An arginine stands out on the patch of 2-hydroxy-3-oxopropionate reductase that this binder covers. It is one of only two positive charges there, on a surface made mostly of leucine, methionine, alanine and phenylalanine, with a few polar side chains and two glutamates mixed in. The enzyme, here from Pseudomonadota, reduces 2-hydroxy-3-oxopropionate to glycerate, and the sequence below may be one domain of it. The binder is a 71-residue minibinder made of four helices. Everything that follows, structures and outcomes alike, was computed from predicted interfaces; nothing was measured in a laboratory.

Target sequence: MAVDRISPPAPAGFVGLGVMGAAMAANVVKAGFALAVSNRSRGKSEALEAAGARWATTPAEAARGASVIGLCLPDTPDVEAVLFGPGGVAEGVAPGAVVIDFSTIAAAPAAGFARRLLEERGAHLLDSPVSGGPAGARDGTLTCMIGGDAGAFEAARPFLEAVGKTLTHLGPPGAGQVCKSANQLMVAATMQAVAEALALGRKAGLDPDLMRQALLGGSARSFVMENHAKRIIERTFQPGFRAELMRKDTRLSLAAMRDHGVFAPATAMAAQMMEALVNSGRGGLDSSSLGALVAELSGLKE

Starting binder sequence: GLSRKQIIFKHFSKLFKEYNPSFSKALKEIVEKLEKNDDTQKVAKEVIKKRKDELSETEKYSIEQFAFYIS

Predicted complex (target, then binder):
Amino acid sequence: MAVDRISPPAPAGFVGLGVMGAAMAANVVKAGFALAVSNRSRGKSEALEAAGARWATTPAEAARGASVIGLCLPDTPDVEAVLFGPGGVAEGVAPGAVVIDFSTIAAAPAAGFARRLLEERGAHLLDSPVSGGPAGARDGTLTCMIGGDAGAFEAARPFLEAVGKTLTHLGPPGAGQVCKSANQLMVAATMQAVAEALALGRKAGLDPDLMRQALLGGSARSFVMENHAKRIIERTFQPGFRAELMRKDTRLSLAAMRDHGVFAPATAMAAQMMEALVNSGRGGLDSSSLGALVAELSGLKE
Amino acid sequence: GLSRKQIIFKHFSKLFKEYNPSFSKALKEIVEKLEKNDDTQKVAKEVIKKRKDELSETEKYSIEQFAFYIS
């Protein structure tokens, strides 16, 4: 059964023009969609308008006439407001349109928003949190973890391909956020293990990078040991991914564990360690600065 | 002397004392209450309820998970 795909030059919308959102929207314009953009302030839209996008004064206006609408916003309350608040996407979206929320938000609300949008407007909402950071957003190489209606996913595939390289449809609405929550638990818990391993090595008088290279040769290998451990060793904590954002994500991970009845002491520890990291004044540093906190708590001098 | 459960909660309380003071204080109260009631999950729920205005939702959930794990 073929599904009619929403292909360029189809009318599209994009709401939320932070670092990630602006880069994604630029790739949507580059792919040839007739894009309308909305943001709290217009100043972030200037490059997009120069590239051919239209400014929309409200999310509703960005959604009006659009077959597909992307969102990229900071947190659950922001997504709710943009979808359902005054001037929100729900006021402008037509039946059969597909809204794609690239934001990282709580999974149960994501499922609820999809149900509400379908019931009230006949439009589909896909939750599609991403991995790949600002560089992936600029390059159009994000990993998209997608929950929602399978037909809506296939219809929106050309829009998703403009921003992402790896697209995985994981199940019903909310499934993308569940997958992202698992991802963030694994990164945060691995970061803590790496931080402790490096502190152990320093206490025992080992060369940290030699130790790191030895560990990369076996089953202790991870992206975190390869990349974030270097940052810990070198003390290079300009973000990357800010500790305050990882704290948000571990809060979401722990909430998902509770909502699904998962026994999750590792998630609980990771969440509290991210709280400690932000409370130590490192919220604006890269999340790998957990290594510095663990060193401090271990009595190591920096 | 302290029980195994009390030792574990005491170590976590100390770990979080500087940067998570409300969380740390809740764990310390659990140590105290475990002296007279060894039902870790019940003690934890009691402490969470008593401190509901001091503890964030994240802190409450973390205490519940630790109490389940350490039980």

The arginine is Arg258 of the target, and the other positive charge is Arg251. Two stretches of the binder do most of the work in the starting model. Helix 1 and the loop after it lie along target residues Met269 to Ser280, reaching Leu293 and Glu296. Helix 4 covers Arg251 to Gln272, including the loop around Phe263. Each step below changed one or more binder residues in the best design so far.

The opening step combined Tyr19 to Asn with Tyr61 to Asp. Tyr19, at the end of helix 1, packed on the target's Ala276, Asn279, Ser280, Leu293 and Glu296; it also hydrogen-bonded to Glu296, while its backbone bonded to Asn279. Tyr61, on helix 4, lay against Leu254 and Arg258. Predicted binding was weaker, so the starting design stayed in place. The model could not settle on a position for either new side chain. Both mutations gave up a broad aromatic ring for something small and polar, which probably cost packing, though the pair can't be separated.

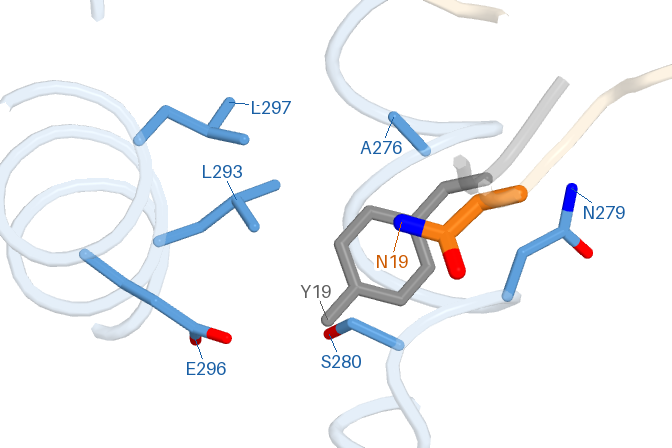
Tyr19 to Asn, with the old side chain in gray, the new one in orange and the target's Ala276, Asn279, Ser280, Leu293, Glu296 and Leu297 in blue. Here and below, any dashes link polar atoms that lie close in one sampled model; the description keeps to bonds found in a majority of the models.

Next came Glu59 to Leu and Phe66 to Tyr, both on helix 4. Glu59 only just reached the target's Gln272, whereas Phe66 packed on Ala268 and Met269. The pair underperformed the best design so far in silico and was dropped. Neither new side chain was placed reliably. One possible reason is that Tyr66 brings a polar hydroxyl to a greasy spot, but Leu59 may share the blame.

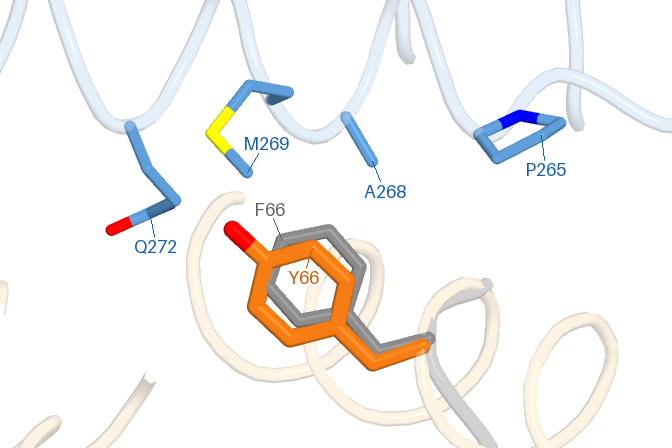
Phe66 to Tyr, laid onto the earlier design's pose, near the target's Pro265, Ala268, Met269 and Gln272.

The following step was a single mutation, Ser62 to Val. Ser62 sits in the middle of helix 4's contact surface, where its side chain hydrogen-bonded to the backbone of the target's Ala268 and to Gln272, and also packed on Gln272. The change was predicted to impair binding, and serine was kept. Valine's pose was uncertain, but its side chain cannot hydrogen-bond at all, so the loss of those two bonds is the likely cause.

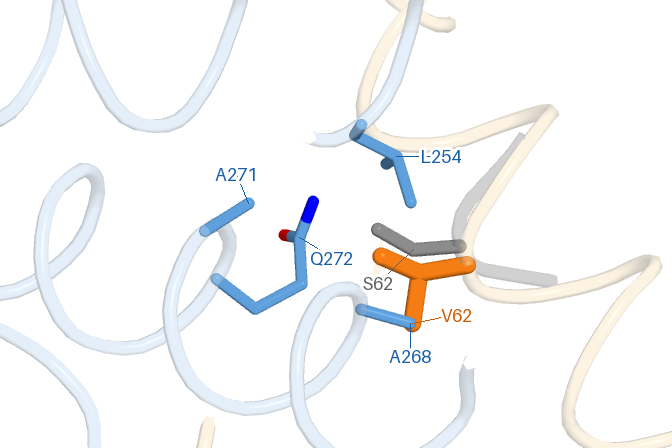
Ser62 to Val, laid onto the earlier design's pose, with the target's Leu254, Ala268, Ala271 and Gln272.

Position 62 was changed again, this time Ser62 to Phe together with Glu59 to Leu. The old contacts were the same: two hydrogen bonds from Ser62, and a marginal touch on Gln272 from Glu59. The result was a predicted loss, and the best design so far was unchanged. Again the model gave no dependable placement for either residue. Phenylalanine, like valine, cannot replace serine's hydrogen bonds, and it is far bulkier, though Leu59 could have contributed.

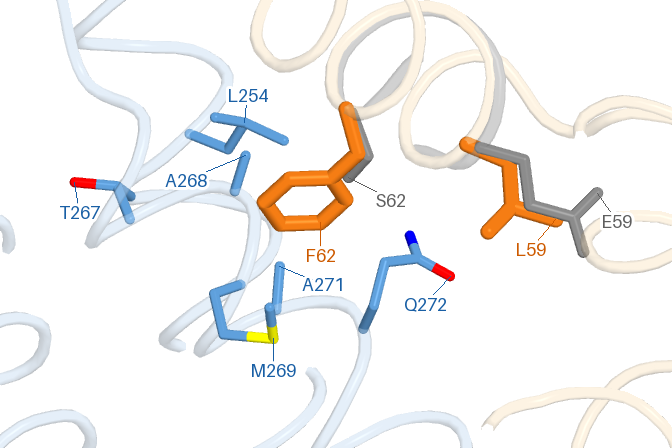
Ser62 to Phe and Glu59 to Leu, laid onto the earlier design's pose, around the target's Leu254, Thr267, Ala268, Met269, Ala271 and Gln272.

Tyr69 to Val was tried alone. Tyr69 lies near the end of helix 4, packed on the target's Phe263 and Pro265. The mutation was tolerated, with predicted binding about the same, and the design kept its tyrosine. Val69 still packed on both Phe263 and Pro265, which suggests that a nonpolar surface is enough here and a ring is not essential.

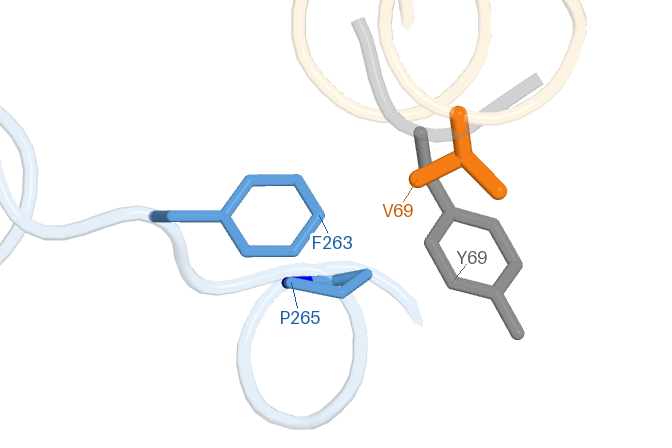
Tyr69 to Val, beside the target's Phe263 and Pro265.

The next step paired Thr58 to Asp with Tyr61 to Phe, one helical turn apart on helix 4. Thr58 had packed on the target's Arg251, and Tyr61 on Leu254 and Arg258. This pair outperformed the best design so far by a wide margin in silico, and both mutations were carried forward. In the model, Asp58 formed a salt bridge with Arg258 and packed on Leu254, although it also came near the like-charged Glu275. Phe61 kept its neighbors and added Met257. Two hydrogen bonds disappeared, from Asn20 to the backbone of Gln272 and from Ser62 to the backbone of Ala268. Opposite charges meeting at Arg258 may explain much of the gain, but the two mutations were never tested apart.

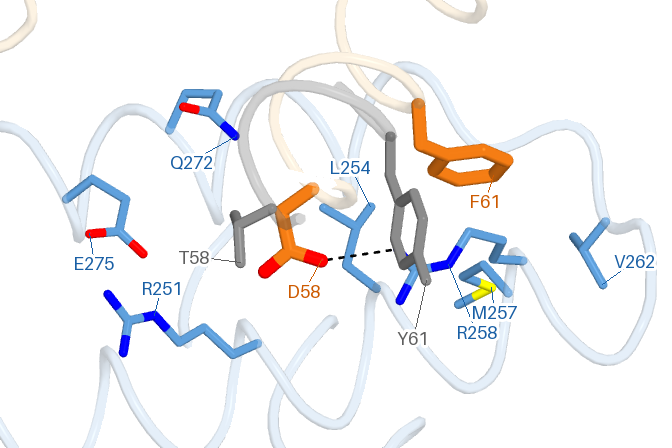
Thr58 to Asp and Tyr61 to Phe, with the target's Arg251, Leu254, Met257, Arg258, Val262, Gln272 and Glu275.

Leu15 to Val followed, on helix 1. Leu15 sat at the edge of the interface, just grazing the target's Met273 and Leu297. The change was predicted to be advantageous, and Val15 joined the best design so far. Its contacts were as slight as leucine's and involved the same two residues, so they don't explain the improvement.

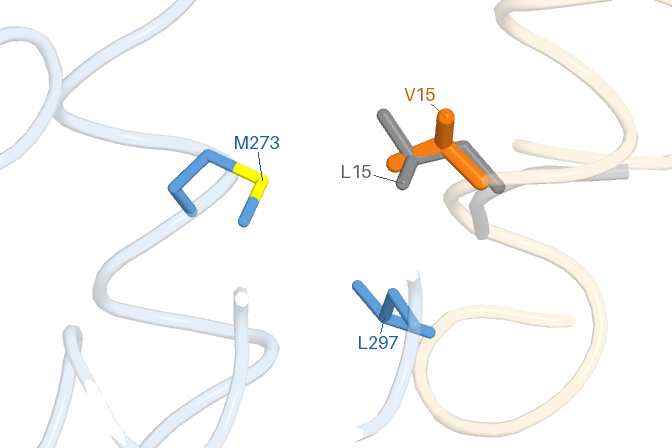
Leu15 to Val, near the target's Met273 and Leu297.

Two aromatic positions were then changed together: Tyr19 to Thr and Phe61 to Trp. Tyr19 still packed on Ala276, Asn279, Ser280 and Leu293 and hydrogen-bonded to Glu296; Phe61 covered Leu254, Met257 and Arg258. Predicted binding was far weaker, and neither mutation was kept. Thr19 retained its backbone bond to Asn279 but lost Leu293 and the bond to Glu296. Trp61 held all of phenylalanine's contacts and gained Ala264. Elsewhere, Val15 packed more fully on Met273 and Asn20 came away from Ala276. The lost contacts point to threonine being too short for position 19, though tryptophan's part remains unknown.

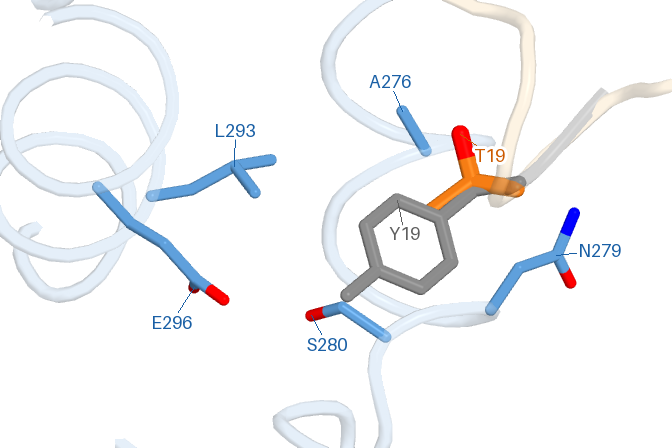
Tyr19 to Thr, with the target's Ala276, Asn279, Ser280, Leu293 and Glu296.

Another step joined Tyr19 to Leu, Ser62 to Ile and Phe66 to Trp. Besides Tyr19's contacts, this touched Ser62, now packed on Ala268 and Gln272 with a hydrogen bond to Gln272, and Phe66, packed on Ala268 and Met269. The trio was predicted to be severely damaging and was discarded. No position was convincing for any of the three new side chains. Leucine and isoleucine cannot make the side-chain hydrogen bonds they replaced, a plausible part of the loss.

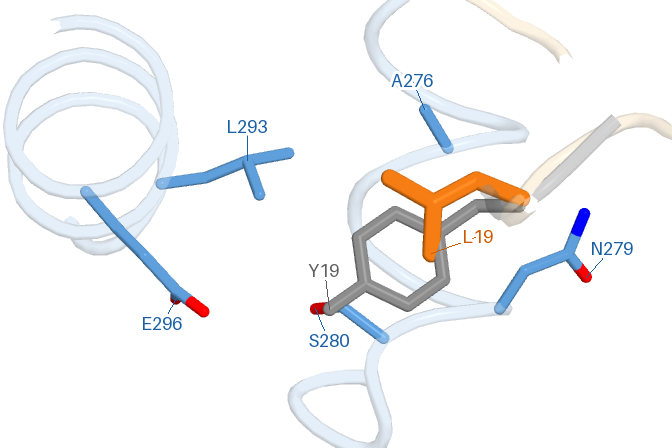
Tyr19 to Leu, among the target's Ala276, Asn279, Ser280, Leu293 and Glu296.

Tyr19 to Leu returned in new company, with Phe23 to Arg and Tyr69 to Phe. Phe23, on helix 2, had packed on the target's Gln272, and Tyr69 on Phe263 and Pro265. The combination fell far behind the best design so far in predicted binding, which therefore stood. The modelled poses were again too uncertain to read. Leu19 would forfeit the bond to Glu296, but Arg23 also swapped a nonpolar ring for a charge, and the result doesn't divide the blame.

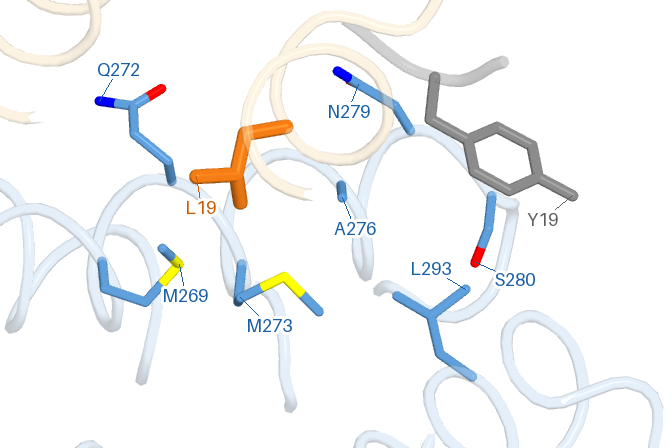
Tyr19 to Leu, laid onto the earlier design's pose, with the target's Met269, Gln272, Met273, Ala276, Asn279, Ser280 and Leu293.

Then came Ile8 to Phe on helix 1, Gln41 to Leu on helix 3 and Phe68 to Leu on helix 4. Ile8 and Gln41 had no steady contact with the target, while Phe68 packed on Phe263. A predicted gain resulted, and all three mutations were carried forward. Leu68 still packed on Phe263, and positions 8 and 41 remained off the target. The contacts therefore don't account for the gain, nor show which mutation produced it.

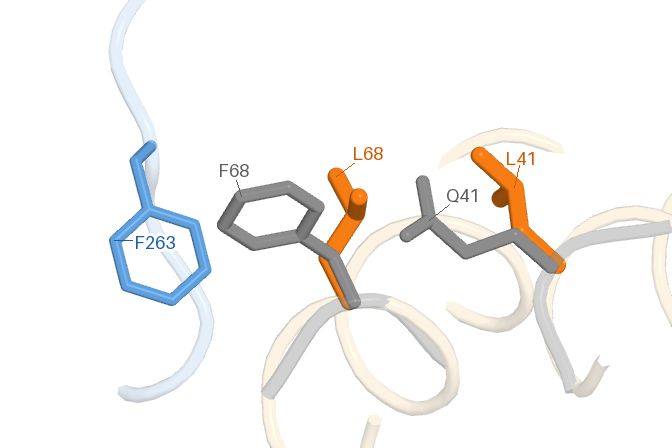
Phe68 to Leu and Gln41 to Leu, with the target's Phe263.

Asn20 to Glu was a single change in the loop after helix 1, where Asn20 packed on the target's Ala276. It was predicted to weaken binding, and asparagine stayed. Glu20 actually made more contacts, packing on Glu275 and Ala276 and hydrogen-bonding to Asn279. But it also set a negative charge near Glu275, and that repulsion probably outweighed the rest.

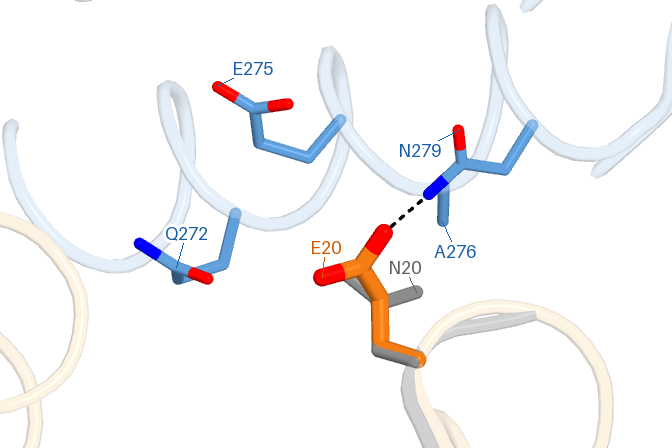
Asn20 to Glu, near the target's Gln272, Glu275, Ala276 and Asn279.

Glu59 to Asp, also alone, shortened a side chain that barely met Gln272. Predicted binding held level, so the design was left as it was. Asp59 hydrogen-bonded to Gln272, and Asn20 gained bonds to the same residue's side chain and backbone, while Ser62 lost its bond to and packing on Gln272. These gains and losses may roughly cancel.

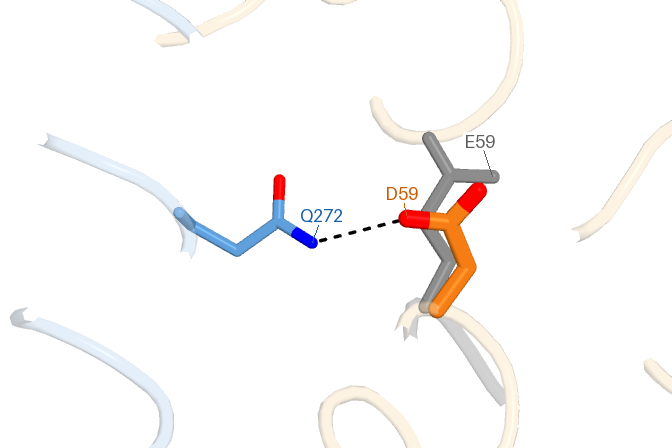
Glu59 to Asp, beside the target's Gln272.

Helix 1 was revisited with Phe16 to Gly and Tyr19 to Phe. Phe16 had packed on Met269, Gln272 and Met273, next to Tyr19's own cluster. The pair was predicted to impair binding greatly and was rejected. Gly16 touched nothing steadily. Phe19 kept Ala276, Asn279, Ser280 and the backbone bond, but lost Leu293 and the bond to Glu296. Asn20 traded its packing on Ala276 for a hydrogen bond to Asn279, and Asp58 moved away from Glu275. Glycine has no side chain to fill Phe16's place, likely a large part of the loss, though Phe19 may have added to it.

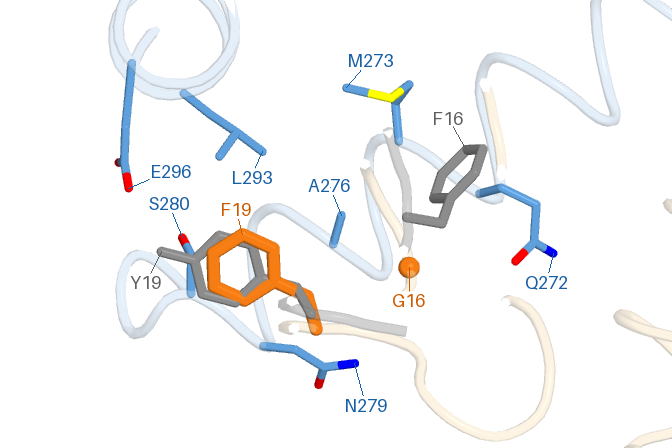
Tyr19 to Phe and Phe16 to Gly, with the target's Gln272, Met273, Ala276, Asn279, Ser280, Leu293 and Glu296.

One more combination brought together Asn20 to Gln, Glu59 to Ala and Phe61 to Glu. Asn20 packed on Ala276, Glu59 grazed Gln272, and Phe61 covered Leu254, Met257 and Arg258. In silico it underperformed by a large margin, leaving the best design so far intact. None of the new side chains had a trustworthy pose. Glu61 would put a charge where a ring had met Leu254 and Met257, a reasonable suspect but not an isolated one.

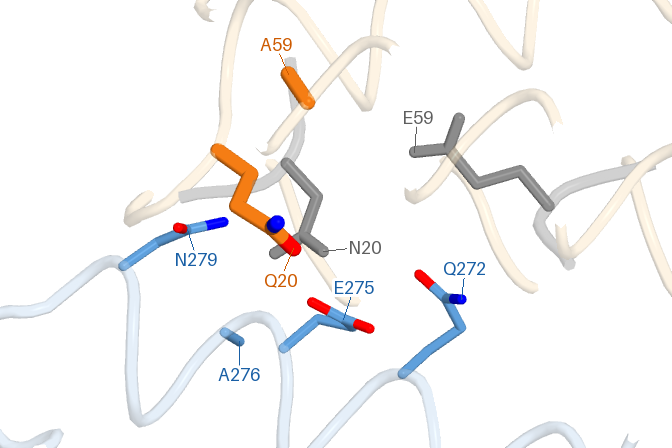
Asn20 to Gln and Glu59 to Ala, near the target's Gln272, Glu275, Ala276 and Asn279.

The overall best is thus the design carrying Ile8 to Phe, Leu15 to Val, Gln41 to Leu, Thr58 to Asp, Tyr61 to Phe and Phe68 to Leu, with predicted binding far stronger than the start.

Final binder sequence: GLSRKQIFFKHFSKVFKEYNPSFSKALKEIVEKLEKNDDTLKVAKEVIKKRKDELSEDEKFSIEQFALYIS

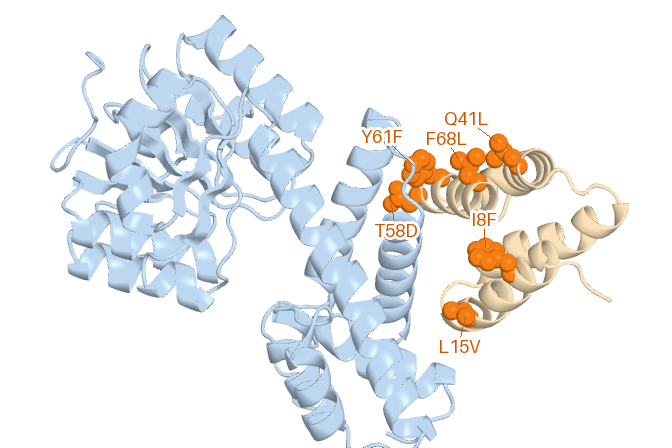
The whole final complex, with the target in pale blue, the binder in pale orange and the side chains that differ from the start as orange spheres.

What the predictions favor is a binder that meets this greasy surface with rings and places a few polar groups precisely. On helix 1, position 19 suits tyrosine, which combines packing with a hydrogen bond to Glu296; asparagine, threonine, leucine and phenylalanine all appeared in weaker designs, though never alone. Position 16 seems to need a large nonpolar side chain over Met269 and Met273. On helix 4, phenylalanine fits best at 61 and 66, while an acid at 58 can pair with Arg258. Position 62 wants a small hydrogen-bonding residue such as serine, since valine alone was worse. Phe263 is less demanding: leucine at 68 and valine at 69 both still packed on it. Position 59 accepts either acid. What to avoid is negative charge at 20, close to Glu275, and probably acids at 61, where nonpolar packing matters. The gains involving positions 8, 15 and 41 are worth keeping, but their contacts offer no rule to copy.